# Recognizing a loop phenylalanine on a DUF3168 protein

A phenylalanine on a loop, sharing its surface with arginines, lysines and an aspartate, marked the binding site on this DUF3168 domain-containing protein from Paenibacillus.

Target sequence: MSQALIDGLYSVLKRDEAFMAFFGLTPTSLPKDASLRLIKSKEPDQAITSKNVPQILMYVVPGRFSIRNHLVFQGKFRLDFYAPTAADARNIAQCAFELLHDKYISHESFKSFKCHLVFDDDLTTGITGVKGYLAIYDVDFVRR

Starting minibinder: NEEDEDEEFERILRIAKKQYEEDVAELEEKLKEEPTEELQAELEYDRRQIDDLIEMIKELEAQQ

Structure prediction before any mutation:
């Protein structure tokens, strides 16, 4: 639904050199290579294994219109970080936090308020050799 | 056309800003009667939203 929000989020992360380096990539990496690591979905195209981490999944979770301001949508998105170790997953999540927390997400079809981390925790994967971390952000925005 | 859409979007942002400004005025009056941490937090949230809307409007105007 909020494809524009996820596209804006993806753009913020992909253009950062330090963030992309976690995945063995750069901001100029080809979309086909980046799409193997930065996934705009809550379900990856291929099963996550110890051979294809690190990966990040980016997706919206349910939001609502503000009770006090009907023009404002109170959106939420979630990032799932998968990595070989828990420390690695947390380090990628910290890098994302520095790029997203208290920042605007730009897109032509909406204007966002500053985005804020509201919850994060270790994410149990059940996959040998794969540890996870999750983060949930609030992002209010005005739609066109 | 895109210029009409940008003008309409800016108008929407200004209406949203006005709604928060009205909320701020109400919260300021309520805080005189019952100064609570919850009301203070709501006031600070609304003020932050107003600051963000000011920046959004500036960005649209600069793109003209």

All structures and binding effects described here were computed, and none was measured. Each variant carried two binder edits and was compared with the reference, the best design up to that point.

The 64-residue binder presented two helices. Helix 1 ran from target R144 to the loop bearing target N69, while helix 2 crossed the phenylalanine, F113. Below, residues numbered 68 and higher belong to the target, and all others to the binder.

## Helix 2 and the F113 loop

The first variant changed Q to H at position 49 and D to L at position 52. Q49 had rested on target F113 and hydrogen-bonded to D140; D52 had touched F113 and hydrogen-bonded to Y104 and the K114 backbone. Predicted binding was far weaker, and no reliable complex emerged. Leucine cannot make aspartate's hydrogen bonds, a plausible cost, although neither edit was tested alone.

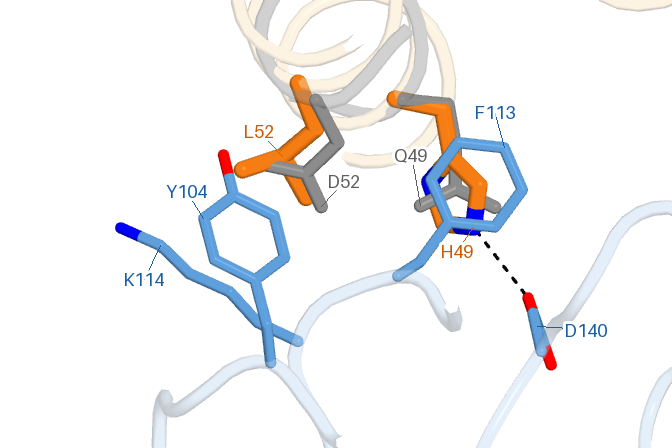
Q to H at position 49 and D to L at position 52, with old side chains gray, new ones orange, and target Y104, F113, K114 and D140 blue. Throughout, dashed lines are the polar contacts of just the one model drawn; the text follows the consensus of the predictions, so the two can differ.

Q to H at position 49 was then paired with M to V at position 56, where methionine had lain across target K111, S112 and F113. A large predicted loss followed, again without a dependable structure. The short, branched valine may have reached the loop poorly.

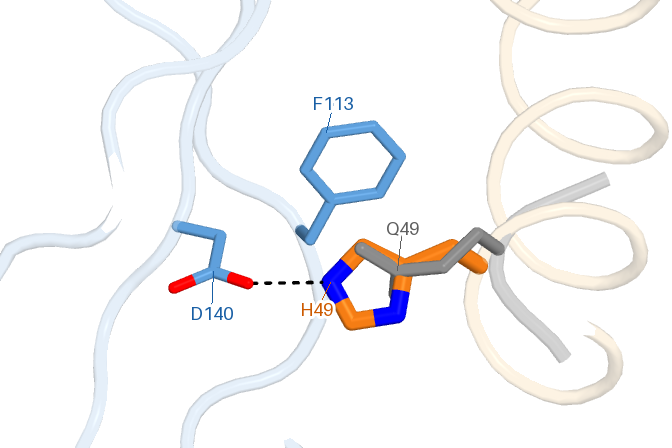
Q to H at position 49, beside target F113 and D140.

Next came Q to N at position 49, with D to Y at position 23, a helix 1 residue that had grazed target R68. Predicted binding fell sharply, leaving the binder's placement uncertain. Asparagine may have been too short to reach D140, or tyrosine too bulky beside R68.

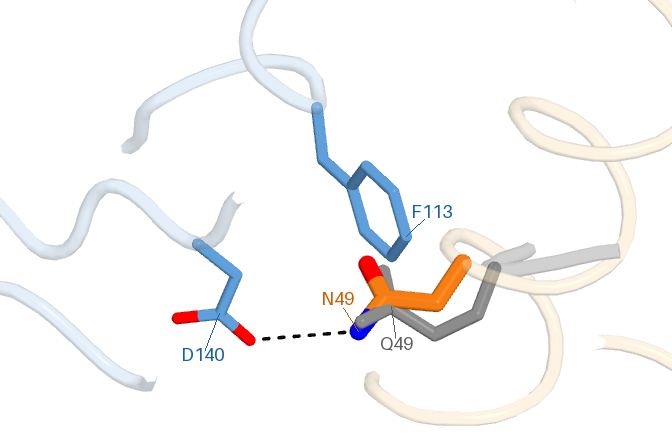
Q to N at position 49, beside target F113 and D140.

## The binder's aromatic rings and their neighbors

On helix 1, E to I at position 5 accompanied Y to F at position 20. E5 had formed a salt bridge with target R144, and Y20 had sat against N69, V72 and F113. The result was a large predicted gain, and this variant became the reference. F20 kept the same partners, while I5, E8 and I12 packed against R144. I12 also shifted from L71 to V142, which F9 and L13 released. Removing a hydroxyl may have suited the largely nonpolar patch, and isoleucine may have suited arginine's hydrocarbon stem; their contributions could not be separated.

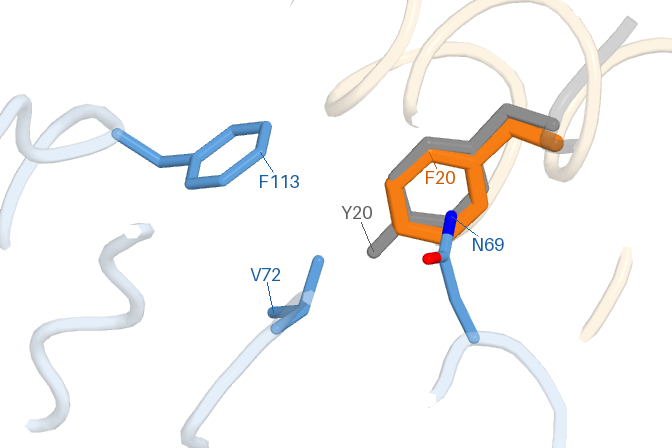
Y to F at position 20, among target N69, V72 and F113.

Another variant changed F to E at position 9 and Y to D at position 45. F9 had contacted target F110, K111, R143 and R144, while Y45, on helix 2, had hydrogen-bonded to Q74 and D140. Predicted binding was much weaker, with no trustworthy arrangement. Lost ring packing and a negative charge near D140 were both likely costs.

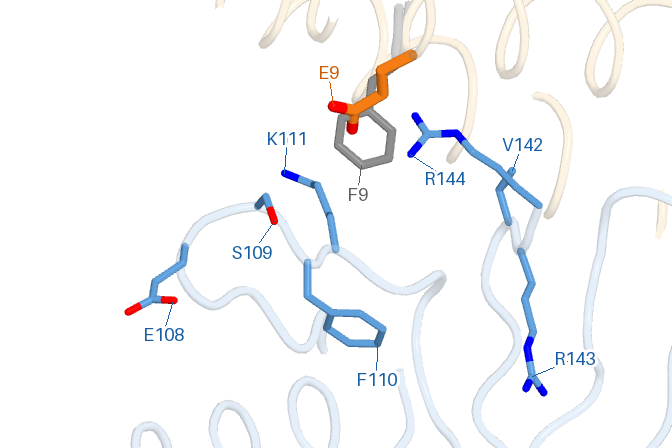
F to E at position 9, near target F110, K111, R143 and R144.

Y to R at position 45 came with D to Q at position 23. In the reference, Y45 bonded to target Q74 and D140, and D23 formed a salt bridge with R68. The pair brought a large predicted loss. R45 made a salt bridge with D140 but missed Q74, and Q23 only packed against R68. The new charge pair apparently did not repay what was given up.

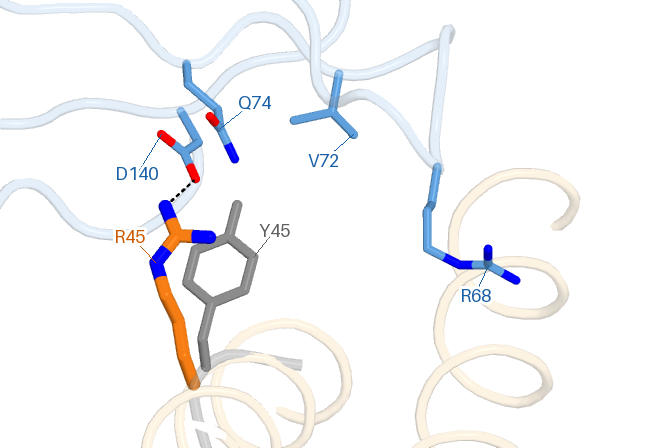
Y to R at position 45, near target Q74 and D140.

## Around the R68 and N69 loop

F to L at position 20 was combined with D to S at position 46 on helix 2. F20 had touched target N69, V72 and F113, whereas D46 had only brushed R68. Predicted binding weakened greatly. L20 scarcely reached N69, S46 made no lasting contact, and binder M56 left F113. The patch probably needed a full ring to fill it.

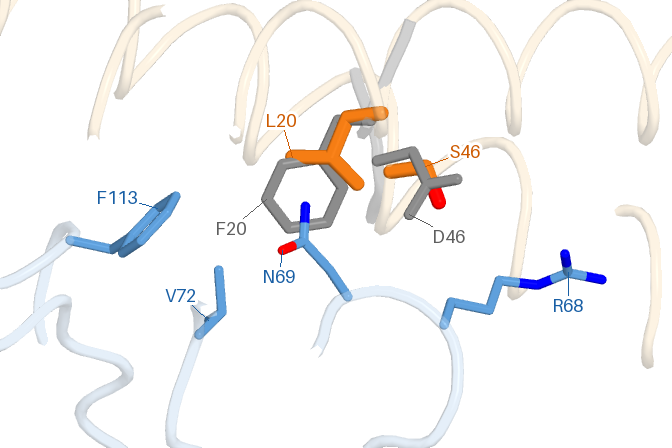
F to L at position 20 and D to S at position 46, with target R68, N69, V72 and F113.

Q to L at position 19, which lay against target N69, was joined by D to I at position 46, on the fringe of R68. Predicted binding was essentially unchanged, and the reference stayed. Both new residues kept the old contacts, suggesting that these positions did not depend on polar groups.

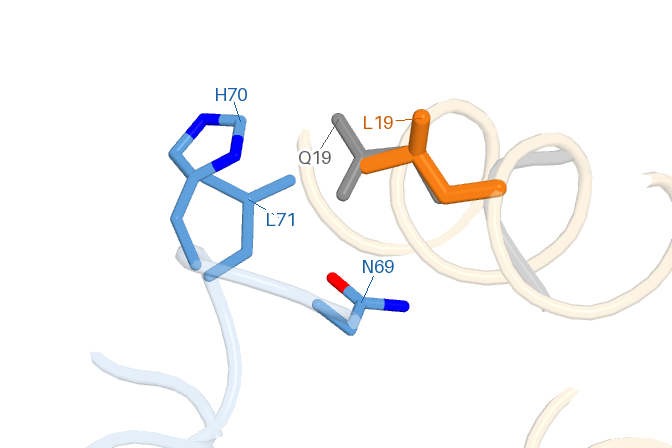
Q to L at position 19, beside target N69, H70 and L71.

## The surface from F113 to R144

The next edits were I to V at position 12 and D to W at position 52. I12 had touched target V142 and R144; D52 had nestled against Y104, F113 and K114, bonding to the lysine's backbone. A large predicted loss resulted, and the complex was poorly defined. Tryptophan probably crowded a site suited to a small hydrogen-bond acceptor, though valine may also have cost packing.

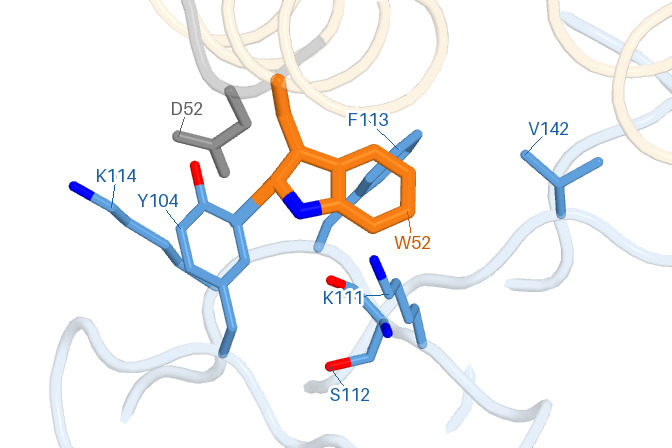
D to W at position 52, near target Y104, F113 and K114.

I to D at position 5 and F to I at position 9 replaced two partners of target R144, the ring having also touched F110, K111 and R143. Predicted binding was far weaker. D5 held no stable contact, and I9 merely skimmed S109. This region seemed to reward broad packing, for which a nearby opposite charge was no substitute.

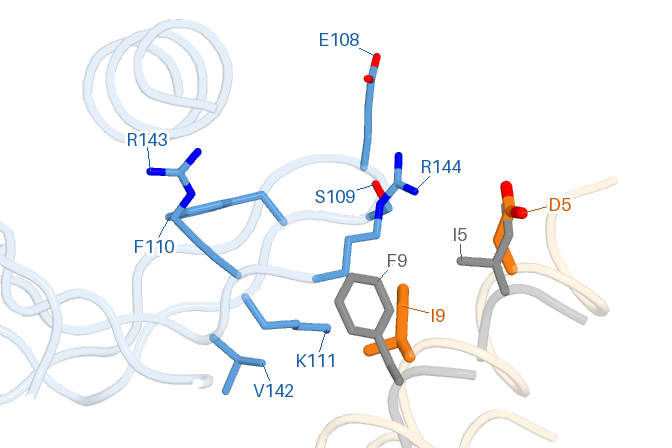
I to D at position 5 and F to I at position 9, with target S109, F110, K111 and R144.

Q to H at position 49 returned, now with E to L at position 42 on helix 2. Q49 had engaged target F113 and D140, and E42 had formed a salt bridge with R68. Predicted binding held level, and neither edit was kept. H49 reproduced glutamine's contacts, and L42 leaned on R68. Histidine's acceptance here pointed toward its partner edits as the cause of the earlier losses, although the reference had since changed.

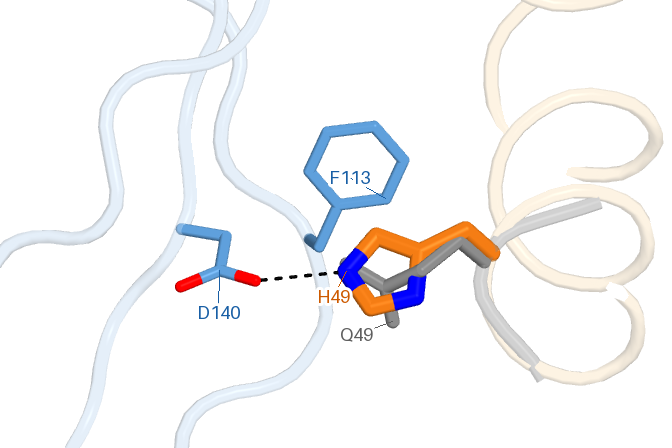
Q to H at position 49, with target F113 and D140.

L to V at position 13 was tried with D to T at position 46. L13 had rested on target K111, while D46 hardly met R68. Predicted binding dropped steeply, and no convincing placement was found. Since position 46 had accepted isoleucine, suspicion fell on valine, which is shorter than leucine and less suited to helices.

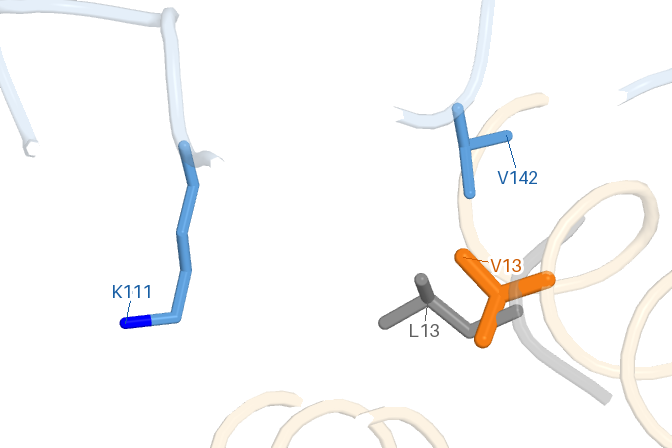
L to V at position 13, near target K111 and V142.

D to K at position 52 and L to Y at position 53 altered two neighbors on target F113, the first also bonded to the K114 backbone. The predicted loss was large, with no credible complex. Lysine would forfeit the acceptor and bring like charge toward K114, while tyrosine might crowd F113.

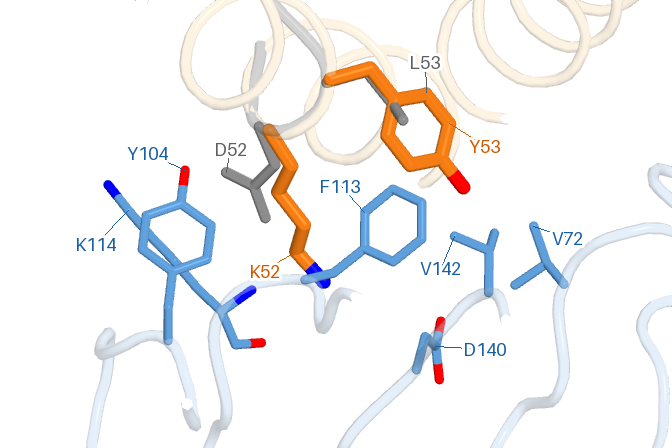
D to K at position 52 and L to Y at position 53, overlaid on the reference pose near target Y104, F113 and K114.

L to Y at position 53 was also paired with I to D at position 12, which had contacted target V142 and R144. Predicted binding was again much weaker, and the geometry unresolved. Tyrosine was common to both losses, but a charge against nonpolar V142 could also have explained this one.

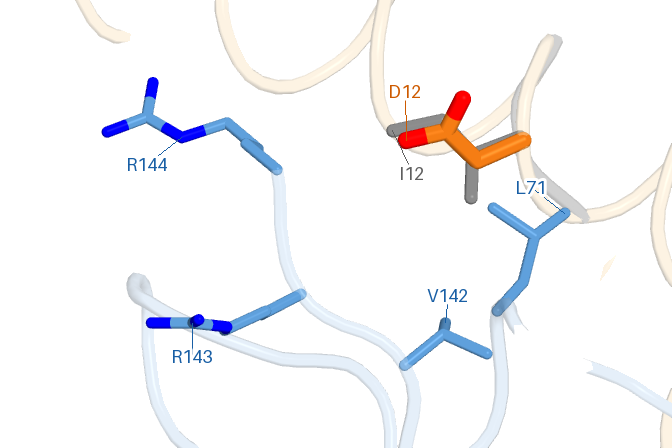
I to D at position 12, overlaid on the reference pose near target V142 and R144.

F to W at position 9 went with M to I at position 56. F9 had touched target F110, K111, R143 and R144; M56 had spanned Y104, K111, S112 and F113. There was little predicted change, so the reference stood. W9 added S109 and V142, but I56 retained only Y104, and binder I5 and E8 stopped packing on R144. Wider coverage by the ring may have offset contacts lost elsewhere.

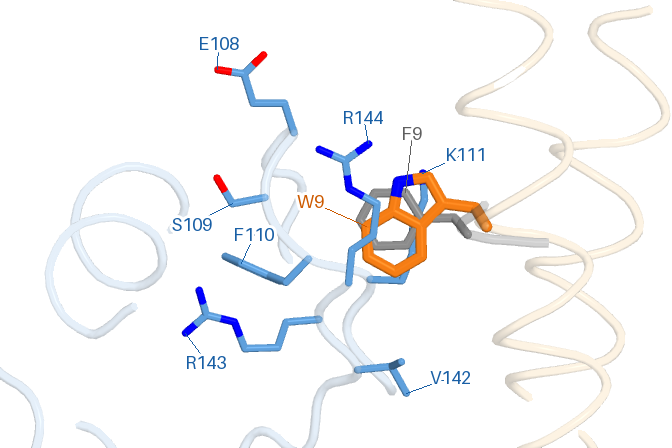
F to W at position 9, among target S109, F110, K111, V142, R143 and R144.

## Helix 1 against K111 and V142

L to F at position 13, a contact of target K111, was combined with Q to H at position 49, a contact of F113 and D140. Predicted binding was stronger, and the variant became the reference. F13 reached both K111 and V142, while H49 preserved glutamine's interactions. Binder F9 gained E108, although M56 released K111 and S112. Because histidine had earlier appeared in a neutral variant, the bridging phenylalanine was the likelier source of the gain, though it was not isolated.

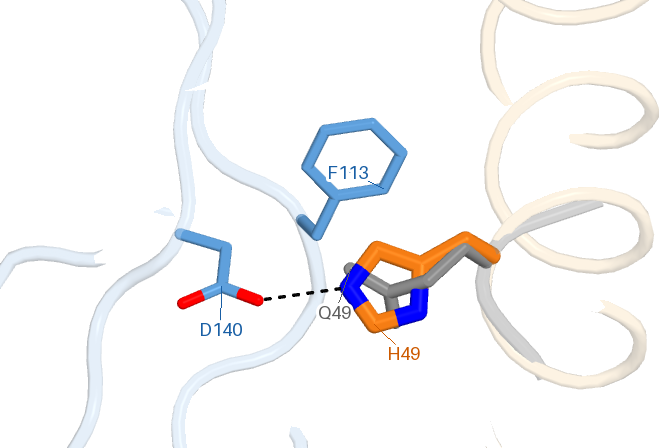
Q to H at position 49, against target F113 and D140.

I to L at position 12 and D to N at position 23 followed. I12 had touched target V142, and D23 had paired with the charge of R68. Predicted binding stayed about the same, and the edits were not carried forward. L12 kept V142, while N23 hydrogen-bonded to the R68 backbone, perhaps compensating for the salt bridge.

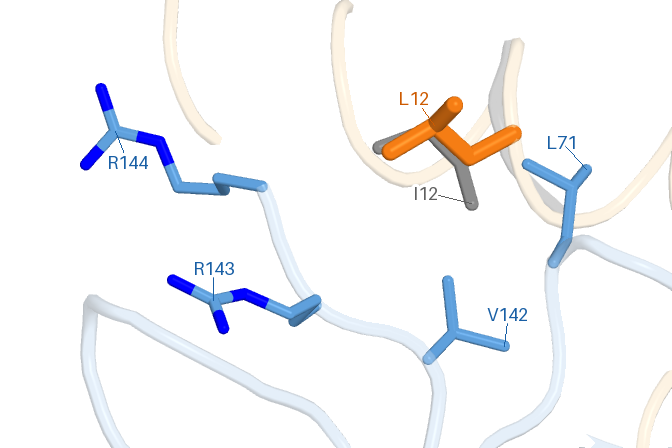
I to L at position 12, near target L71, V142 and R144.

F to Y at position 13 and D to E at position 23 modified the ring on target K111 and V142 and the acid on R68. These edits gave a large predicted loss. E23 maintained the salt bridge, but Y13 lost K111, I5 lost R144, and F9 lost E108 and F110. The added hydroxyl may have displaced this end of helix 1, although the longer acid could have contributed.

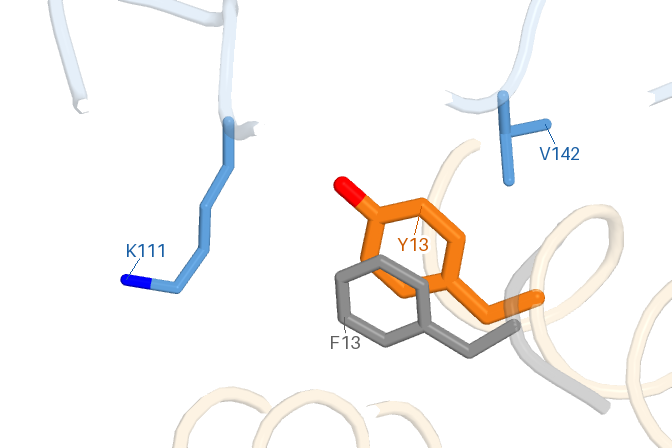
F to Y at position 13, beside target K111 and V142.

I to L at position 12, on target V142, was repeated with R to K at position 47, which had no persistent target contact. Predicted binding barely moved, and the reference was retained. L12 still touched V142 and K47 stayed clear of the target, consistent with two conservative exchanges.

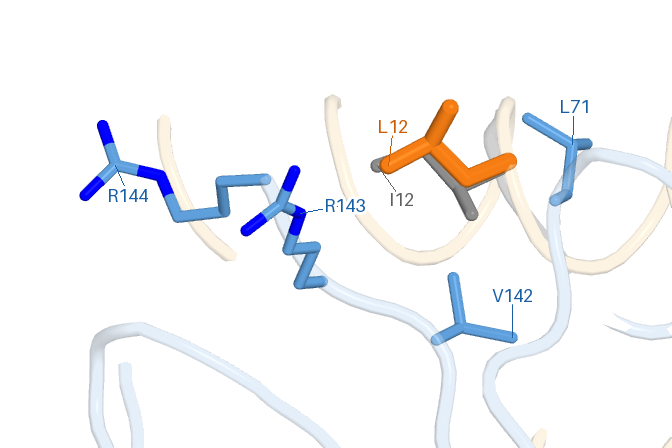
I to L at position 12, with target L71, V142 and R144.

## The interface as a whole

The best design combined E to I at position 5, L to F at position 13, Y to F at position 20 and Q to H at position 49. Its predicted binding was far stronger than the starting design's, and its interface was modelled with confidence.

Final sequence: NEEDIDEEFERIFRIAKKQFEEDVAELEEKLKEEPTEELQAELEYDRRHIDDLIEMIKELEAQQ

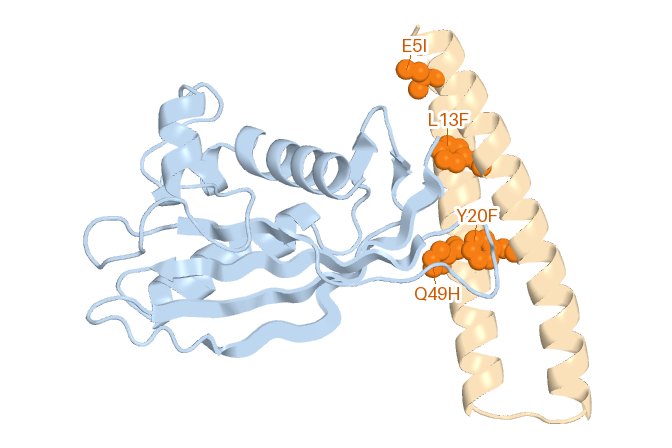
The final complex, with the target pale blue, the binder pale orange and side chains that differ from the start as orange spheres.

On binder helix 1, the predictions favored a nonpolar face: isoleucine at 5 against target R144, a large aromatic at 9, isoleucine or leucine at 12, phenylalanine at 13 across K111 and V142, and phenylalanine at 20 against N69, V72 and F113. On helix 2, they favored leucine at 53 and methionine at 56 over F113, beside well-placed polar groups: tyrosine at 45 and histidine or glutamine at 49 for D140, and aspartate at 52 for the K114 backbone. Positions 19, 42 and 47 appeared more permissive.

Paired edits left individual blame uncertain, but the predictions argued against removing the rings at 9, 20 or 45, placing a charge at 12, using valine or tyrosine at 13, putting tyrosine at 53, or replacing the aspartate at 52.